Researcher: The binder covers the N-terminal helix of a DUF4145 domain-containing protein from Butyricicoccus, along with a nearby loop.

The target sequence is: MMQELQIFFQSVQLEQYRTELVCCNRFSEQYGLSLSEAQMEQLAVRHIEALRASGRVEFGTGVLEKLVHAFCDSPYLVQENYADTLTKLQELFYHLKTDCMERVSDDELVEAMQLIYNEAVHGDLTGLMDADRDTIYRIVRTGSLCSTLWEQESTGWNDE

The starting minibinder, 63 residues long, is: GVEEKVYELMRRYEEEGLPLEQTGIELKDIMDEAMVPVKQGDPYYQAAYNPMLKVYDFIQANL

Predicted starting complex, target first:
């Protein structure tokens, strides 16, 4: 009885994410990017497992759609790394959302991640993982990488 | 948002033994509250409503 409702609830969430990923393919194919059925299934299963393990539930437009729309035009995203990169971006999103103590909206965080990914770390997801809360807050508030740790790397000099 | 409310409701069902009938009643209350922004055209609530309805129908079928 109790186990049956939980299993059904998980299946409803999984169906929703598969539907969203099918719609995402229609958008991403404009950039030469698509997920196979097997990749969509694997990504959706991993998404639901991560949400359950972290105690999160997600409805609505979902973070996957936001990530697809924000990242598909990146010069560092190619068909060969697309599914793996989306999987990692999704996991990083929830990690960063928690690190920001839920004070940054989903749209603001996705925009900050995209800016860092393209302009600071040039497609290196390990570099994006190193982003801290204060850096994310600064990017969200200023719309730029100005006064971030990445700007300080080259010389150790900062504007006064 | 509705995610936290639904998650907490499902946790109470699974971990605290909330009866299935009461779980359905409380889910309906969440859905009724969400209907206001659904009717206003809020895309988040419009997308969230259908999954809740499916779970509600499942509960009703198993009472």
């Amino acid at each position: 009885m109790m186990q049956e409702l939980q299993i059904f609830f998980q299946s409803v969430q999984l169906e929703q994410y598969r539907t969203e990923l099918v719609c995402c393919n229609r958008f991403s194919e404009q950039y030469g990017l698509s997920l196979s059925e097997a990749q969509m299934e694997q990504l959706a299963v991993r998404h639901i497992e991560a949400l359950r393990a972290s105690g999160r539930v997600e409805f609505g437009t979902g973070v996957l759609e936001k990530l697809v729309h924000a990242f598909c035009d990146s010069p560092y995203l190619v068909q060969e790394n697309y599914a793996d990169t989306l999987t990692k971006l999704q996991e990083l999103f929830y990690h960063l959302k928690t690190d920001c103590m839920e004070r940054v909206s989903d749209d603001e965080l996705v925009e900050a991640m995209q800016l860092i990914y393209n302009e600071a770390v040039h497609g290196d997801l390990t570099g994006l993982m190193d982003a801290d809360r204060d850096t994310i807050y600064r990017i969200v508030r200023t719309g730029s990488l100005c006064s971030t740790l990445w700007e300080q790397e080259s010389t150790g000099w900062n504007d006064e | 948002g509705v995610e936290e409310k639904v998650y907490e409701l499902m946790r109470r069902y699974e971990e605290e033994g909330l009866p299935l009938e009461q779980t359905g009643i409380e889910l309906k209350d969440i859905m009724d509250e969400a209907m206001v922004p659904v009717k206003q055209g809020d895309p988040y609530y419009q997308a969230a409503y259908n999954p809740m309805l499916k779970v509600y129908d499942f509960i009703q079928a198993n009472l």

How do they meet?

Modeller: The binder's first and third helices lie against target L5, F8, F9 and V12 on the helix, and V57 and F59 in the loop. Every structure and outcome here is a model's prediction, plausible but untested.

Researcher: After E3→K, does the binder attach better?

Modeller: No, it is predicted to attach less well. Binder E3, in the first helix, rests against target V57, E58 and F59 and hydrogen-bonds to the F59 backbone. Lysine reverses the charge and cannot accept a hydrogen bond, which may matter, but the mutant has no reliable pose.

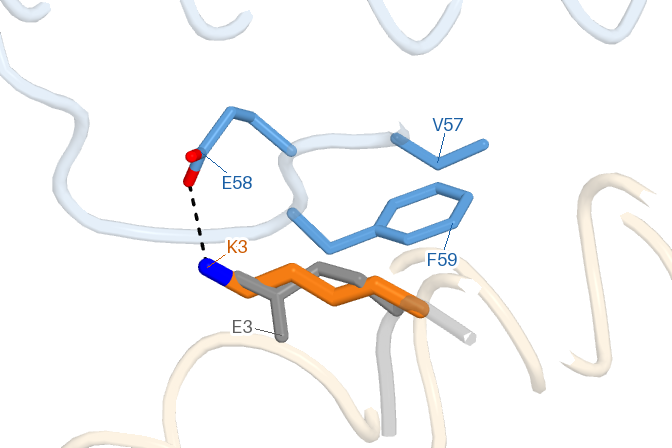
E3→K beside target V57, E58 and F59, with the old side chain gray, the new one orange and target residues blue. Here and below, any dashes link polar atoms that lie close in one sampled model; some don't hold up in repeat predictions, and the text doesn't count them.

Researcher: Does E3→M + Y7→Q strengthen binding?

Modeller: No, predicted binding gets weaker. The mutant gives up both the E3 carboxylate and the Y7 ring that lies on target V57. Its placement is uncertain, and either change could be responsible.

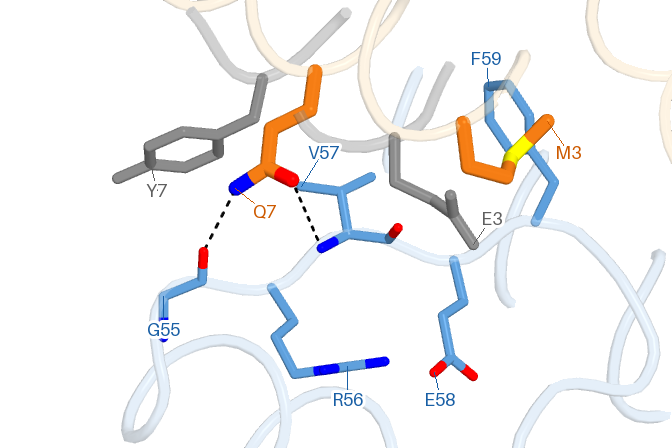
E3→M + Y7→Q near target V57, E58 and F59.

Researcher: How would V55→L change engagement?

Modeller: It leaves predicted engagement about the same. In the binder's third helix, V55 touches target F9, and leucine also reaches L5. Binder Y13 and E14 pick up contacts with target M1 and M2, without clear benefit. The starting sequence remains the working design.

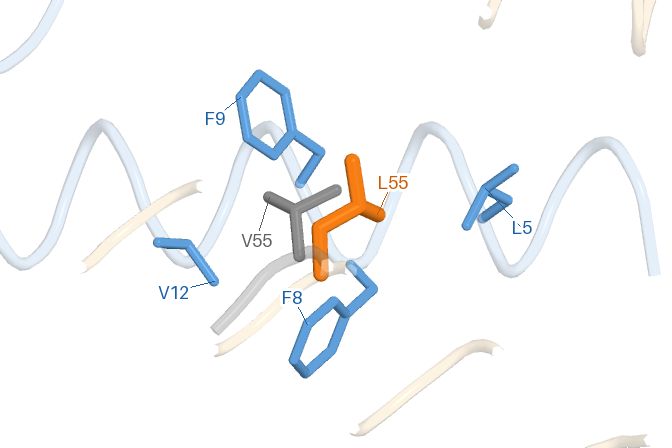
V55→L among target L5, F8, F9 and V12.

Researcher: Is attachment better with Y7→G + M10→D + V55→W?

Modeller: No, it is predicted to be far worse, with no dependable pose. Glycine removes the ring on target V57, aspartate puts charge where M10 covered target L5 and F9, and tryptophan may crowd F9. Any could contribute.

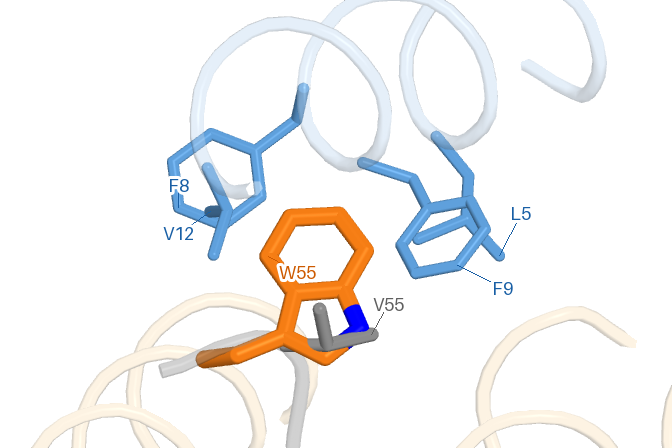
V55→W overlaid on the earlier pose, near target L5, F8 and F9.

Researcher: Does Y13→W + G17→V strengthen binding?

Modeller: No, modelled binding gets much weaker. Binder Y13 hydrogen-bonds to the backbone of target M1 and M2 and leans on M2 and L5, while G17 sits in a loop grazing M2. Added bulk at either might disturb this corner, though no clear pose emerges.

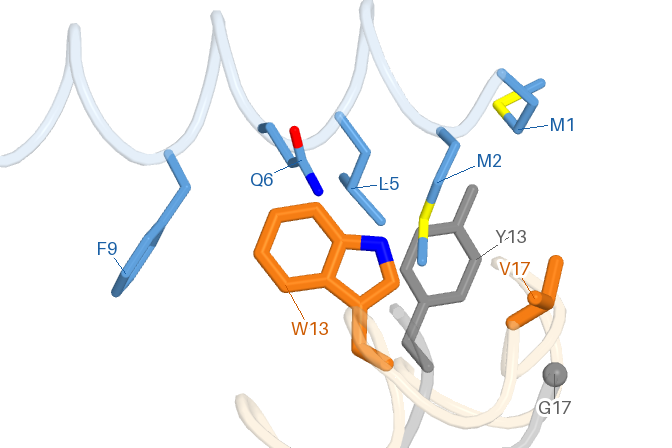
Y13→W + G17→V near target M1, M2 and L5.

Researcher: What would A47→L + F58→V do to engagement?

Modeller: They are expected to weaken it greatly. Binder F58 covers target E4, L5 and F8, a span valine probably cannot match. A47 only brushes target Q16, but with the pose unresolved I cannot rule out a role for leucine.

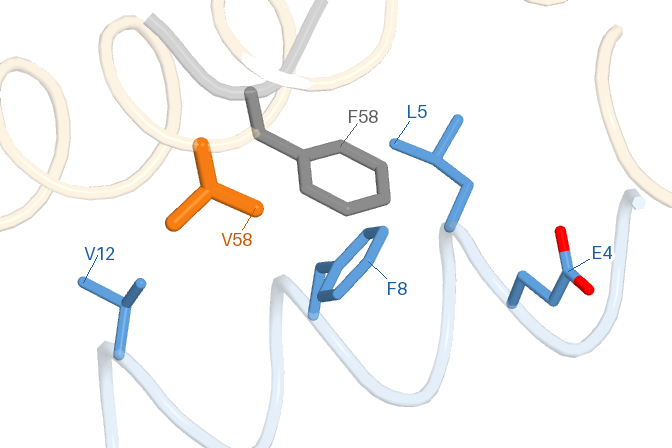
F58→V beside target E4, L5 and F8.

Researcher: Does the binder attach better after E3→Q + Y7→R + E14→D?

Modeller: No, the prediction is poorer attachment, with no settled pose. The first two changes alter the charge facing the target loop, and the third shortens a side chain that hydrogen-bonds to target Q6. Their effects cannot be separated.

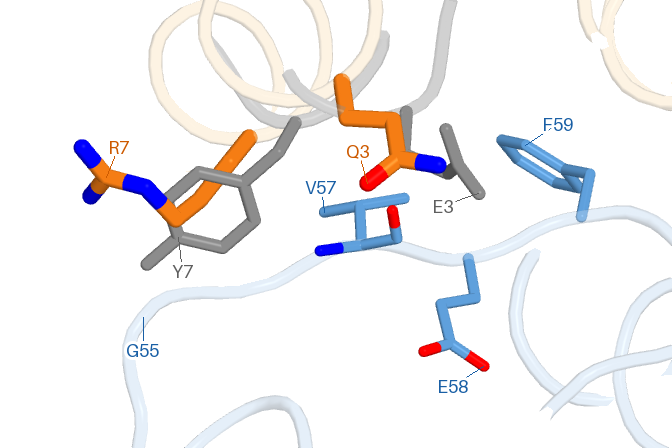
E3→Q + Y7→R near target V57, E58 and F59.

Researcher: Does Y13→F + L20→I + V55→A strengthen binding?

Modeller: No, computed binding gets much weaker. Phenylalanine lacks the hydroxyl of Y13, alanine offers target F9 less surface, and isoleucine reshapes a second-helix residue just grazing target M1 and L5. Without a trustworthy pose, the cause stays open.

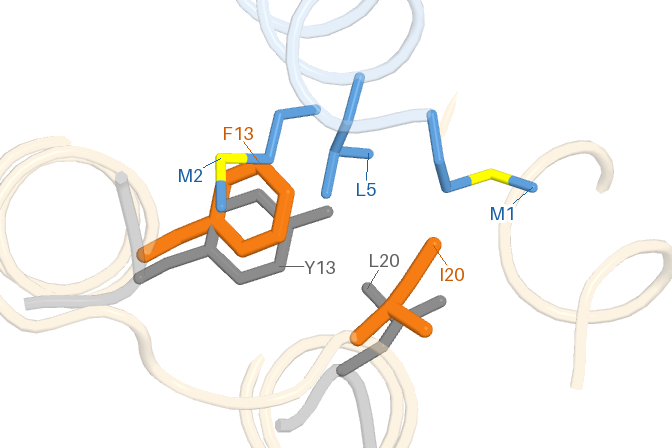
Y13→F + L20→I near target M1, M2 and L5.

Researcher: How would P51→F change engagement?

Modeller: It strengthens predicted engagement. Proline, in the binder's third helix, touches only target F59. Phenylalanine keeps that contact and adds F9, V12 and Q13, apparently bridging the target's helix and loop. Binder L20 also settles on target L5, while E3 loses touch with target E58. This becomes the working design.

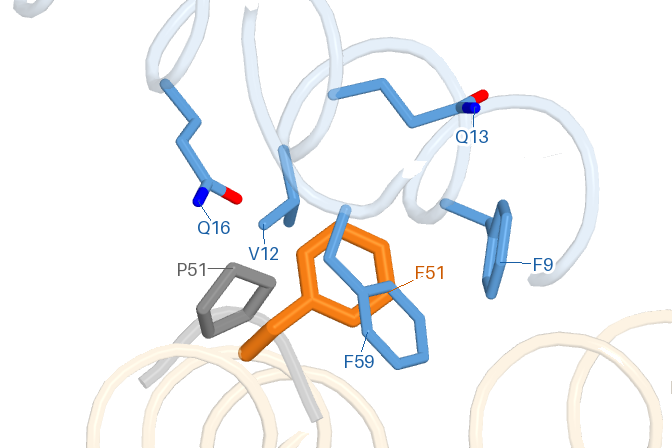
P51→F among target F9, V12, Q13 and F59.

Researcher: On that design, is attachment better after E14→D + F58→L + N62→R?

Modeller: No, it is predicted to be far worse. The mutant shortens the side chain against target Q6, removes the ring over L5 and F8, and adds charge near E4. Any attraction between arginine and target E4 seems insufficient, and the placement is unclear.

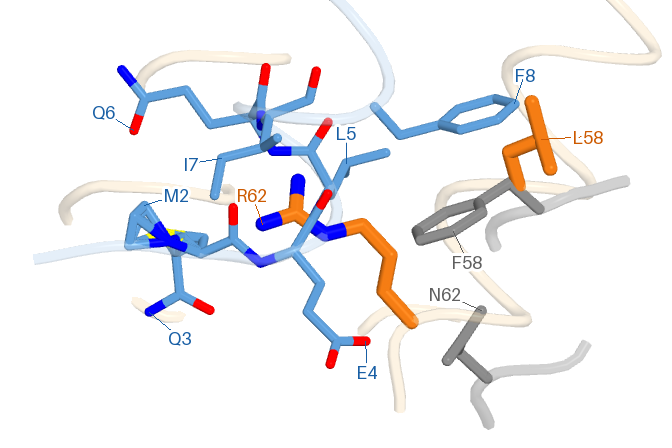
F58→L + N62→R overlaid on the earlier pose, near target E4, L5 and F8.

Researcher: Does E3→D strengthen binding?

Modeller: No, predicted binding gets much weaker. Binder E3 now rests on target V57 and F59. Aspartate keeps the charge with less reach, but no reliable pose shows why that costs so much in this design.

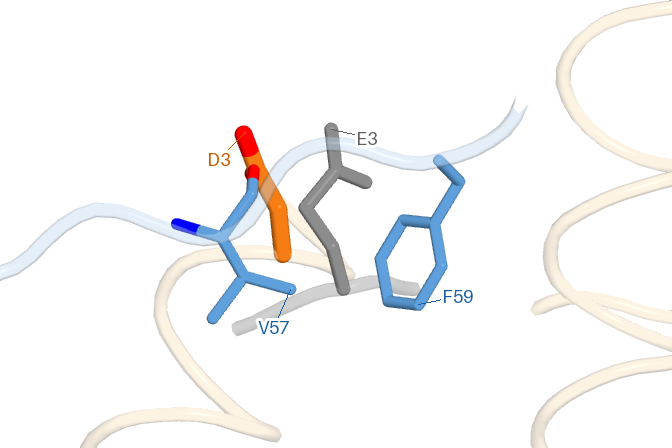
E3→D beside target V57 and F59.

Researcher: How would F51→L affect engagement?

Modeller: It weakens modelled engagement greatly, leaving the pose uncertain. Leucine is hydrophobic too, but probably lacks the breadth and flat face that the ring presents to target F9, V12, Q13 and F59.

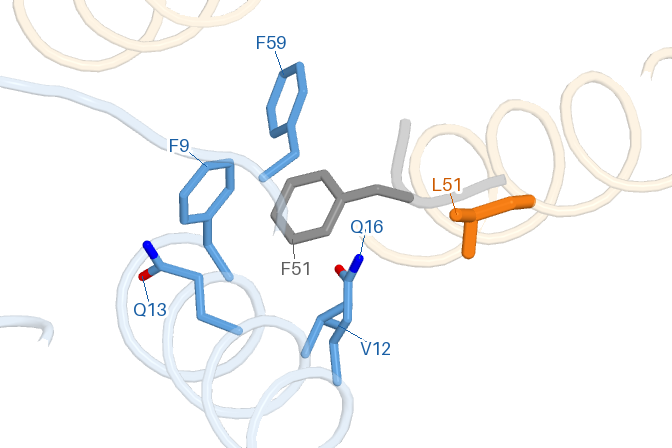
F51→L overlaid on the earlier pose, among target F9, V12 and F59.

Researcher: Does Y7→L + F58→D make the binder attach better?

Modeller: No, it is expected to attach far less well, with no convincing pose. The rings on target V57 and on L5 and F8 both go. Aspartate seems ill suited to that greasy patch beside acidic target E4, though leucine may contribute too.

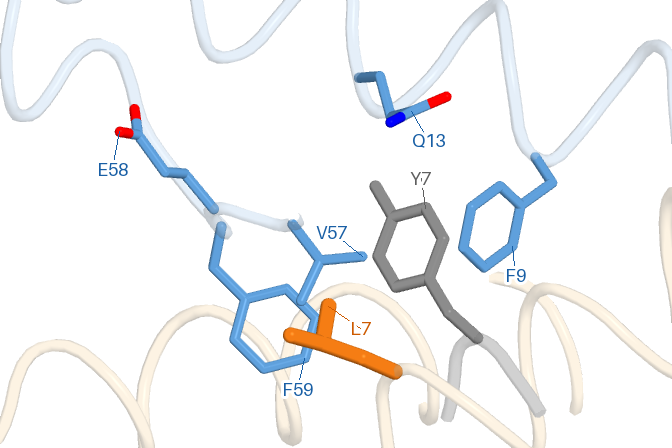
Y7→L overlaid on the earlier pose, near target V57 and F59.

Researcher: Does F58→M strengthen binding?

Modeller: No, predicted binding gets much weaker, and the binder has no firm placement. This lone change suggests that a flexible hydrophobic chain cannot replace the ring against target E4, L5 and F8.

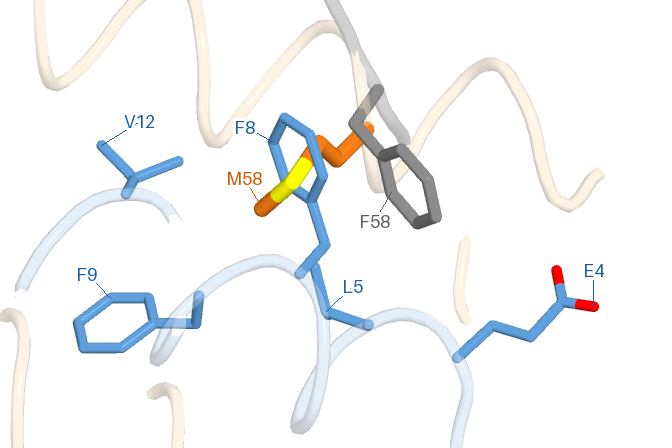
F58→M overlaid on the earlier pose, beside target E4, L5 and F8.

Researcher: How would Y7→W + Q22→E + T23→V change engagement?

Modeller: They strengthen predicted engagement. Tryptophan keeps tyrosine's contact with target V57 and extends to G55. In the binder's second helix, position 22 makes no lasting target contact and 23 only skims target L5, before and after. The larger ring is a plausible cause, but is not isolated. All three enter the working design.

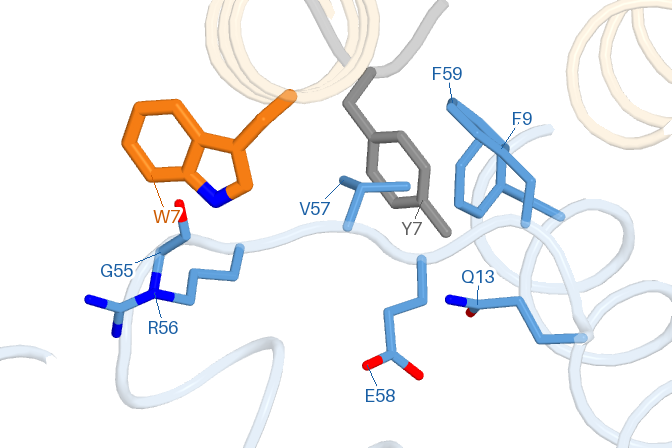
Y7→W beside target G55, R56 and V57.

Researcher: After F51→M, does the binder attach better?

Modeller: No, it is predicted to attach far less well. Methionine retains target V12, Q13 and F59 and adds Q16, and binder M10 gains target Q6. But position 51 loses target F9, which suggests that the ring-to-ring contact matters more than those gains.

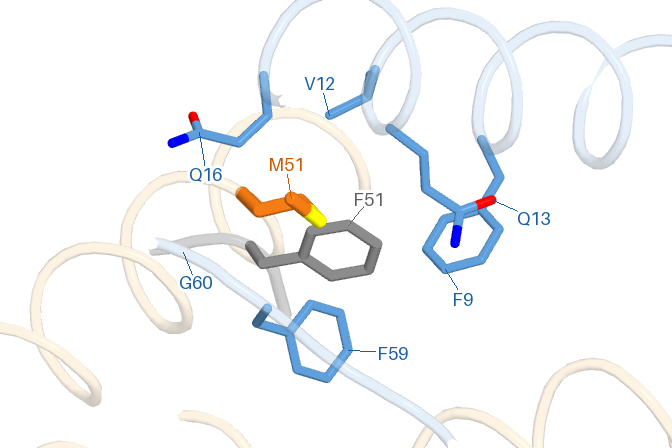
F51→M among target F9, V12, Q13, Q16 and F59.

Researcher: Does F51→E strengthen binding?

Modeller: No, computed binding gets much weaker. Glutamate touches target V12, Q16 and F59 and hydrogen-bonds to the G60 backbone, but loses F9 and Q13. Binder Y44 gains target F59, while L20 leaves target L5. The hydrogen bond apparently cannot repay losing the ring and placing charge among hydrophobic neighbours.

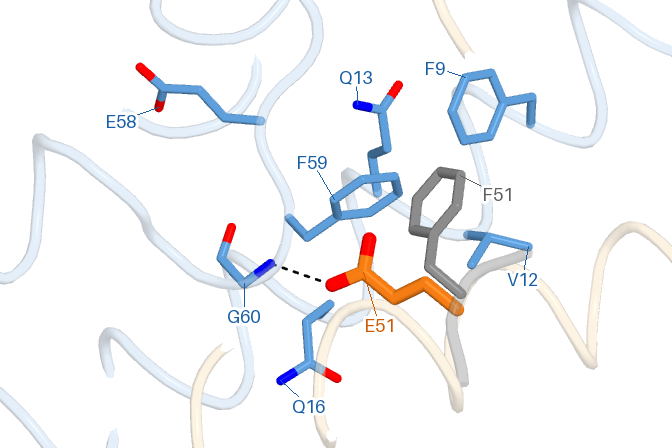
F51→E near target V12, Q16, F59 and G60.

Researcher: How would E3→D + V55→I change engagement?

Modeller: They strengthen predicted engagement, and both join the working design. Isoleucine adds target F8 to valine's contact with F9. Aspartate keeps target F59 but loses V57, and binder Y44 gains F59. Since E3→D alone did badly, isoleucine may supply the benefit, but the working design has also changed since then, so that is unproven.

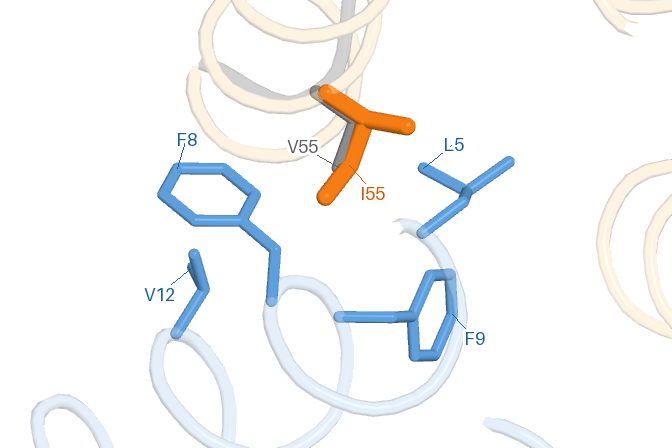
V55→I among target L5, F8, F9 and V12.

Researcher: Which design comes out best overall?

Modeller: This one, carrying E3→D + Y7→W + Q22→E + T23→V + P51→F + V55→I. It is predicted to bind far better than the start, with a confidently modelled interface.

Its sequence is: GVDEKVWELMRRYEEEGLPLEEVGIELKDIMDEAMVPVKQGDPYYQAAYNFMLKIYDFIQANL

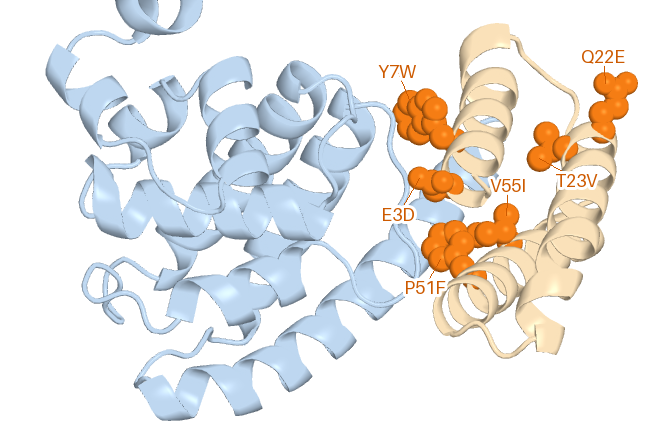
The whole final complex, with the target pale blue, the binder pale orange and side chains that differ from the start as orange spheres.

Researcher: What does this target want from a binder?

Modeller: The predictions favor broad hydrophobic cover of its helix and loop. The clearest preferences are phenylalanine at binder 51, spanning target F9, V12, Q13 and F59, and at binder 58, over target E4, L5 and F8. They also favor a medium aliphatic residue at binder 55 and, less certainly, a large aromatic at 7 against the target loop.

In the final model, binder M10 covers target L5 and F9, binder Y13 hydrogen-bonds to the target M2 backbone, and binder E14 forms a salt bridge with target R52. These look worth keeping, though none was changed alone. Binder 3 seems to suit an acidic residue whose best length depends on the rest of the design. The predictions argue against lysine there, and against trading the ring at 51 or 58 for a smaller, flexible or charged side chain.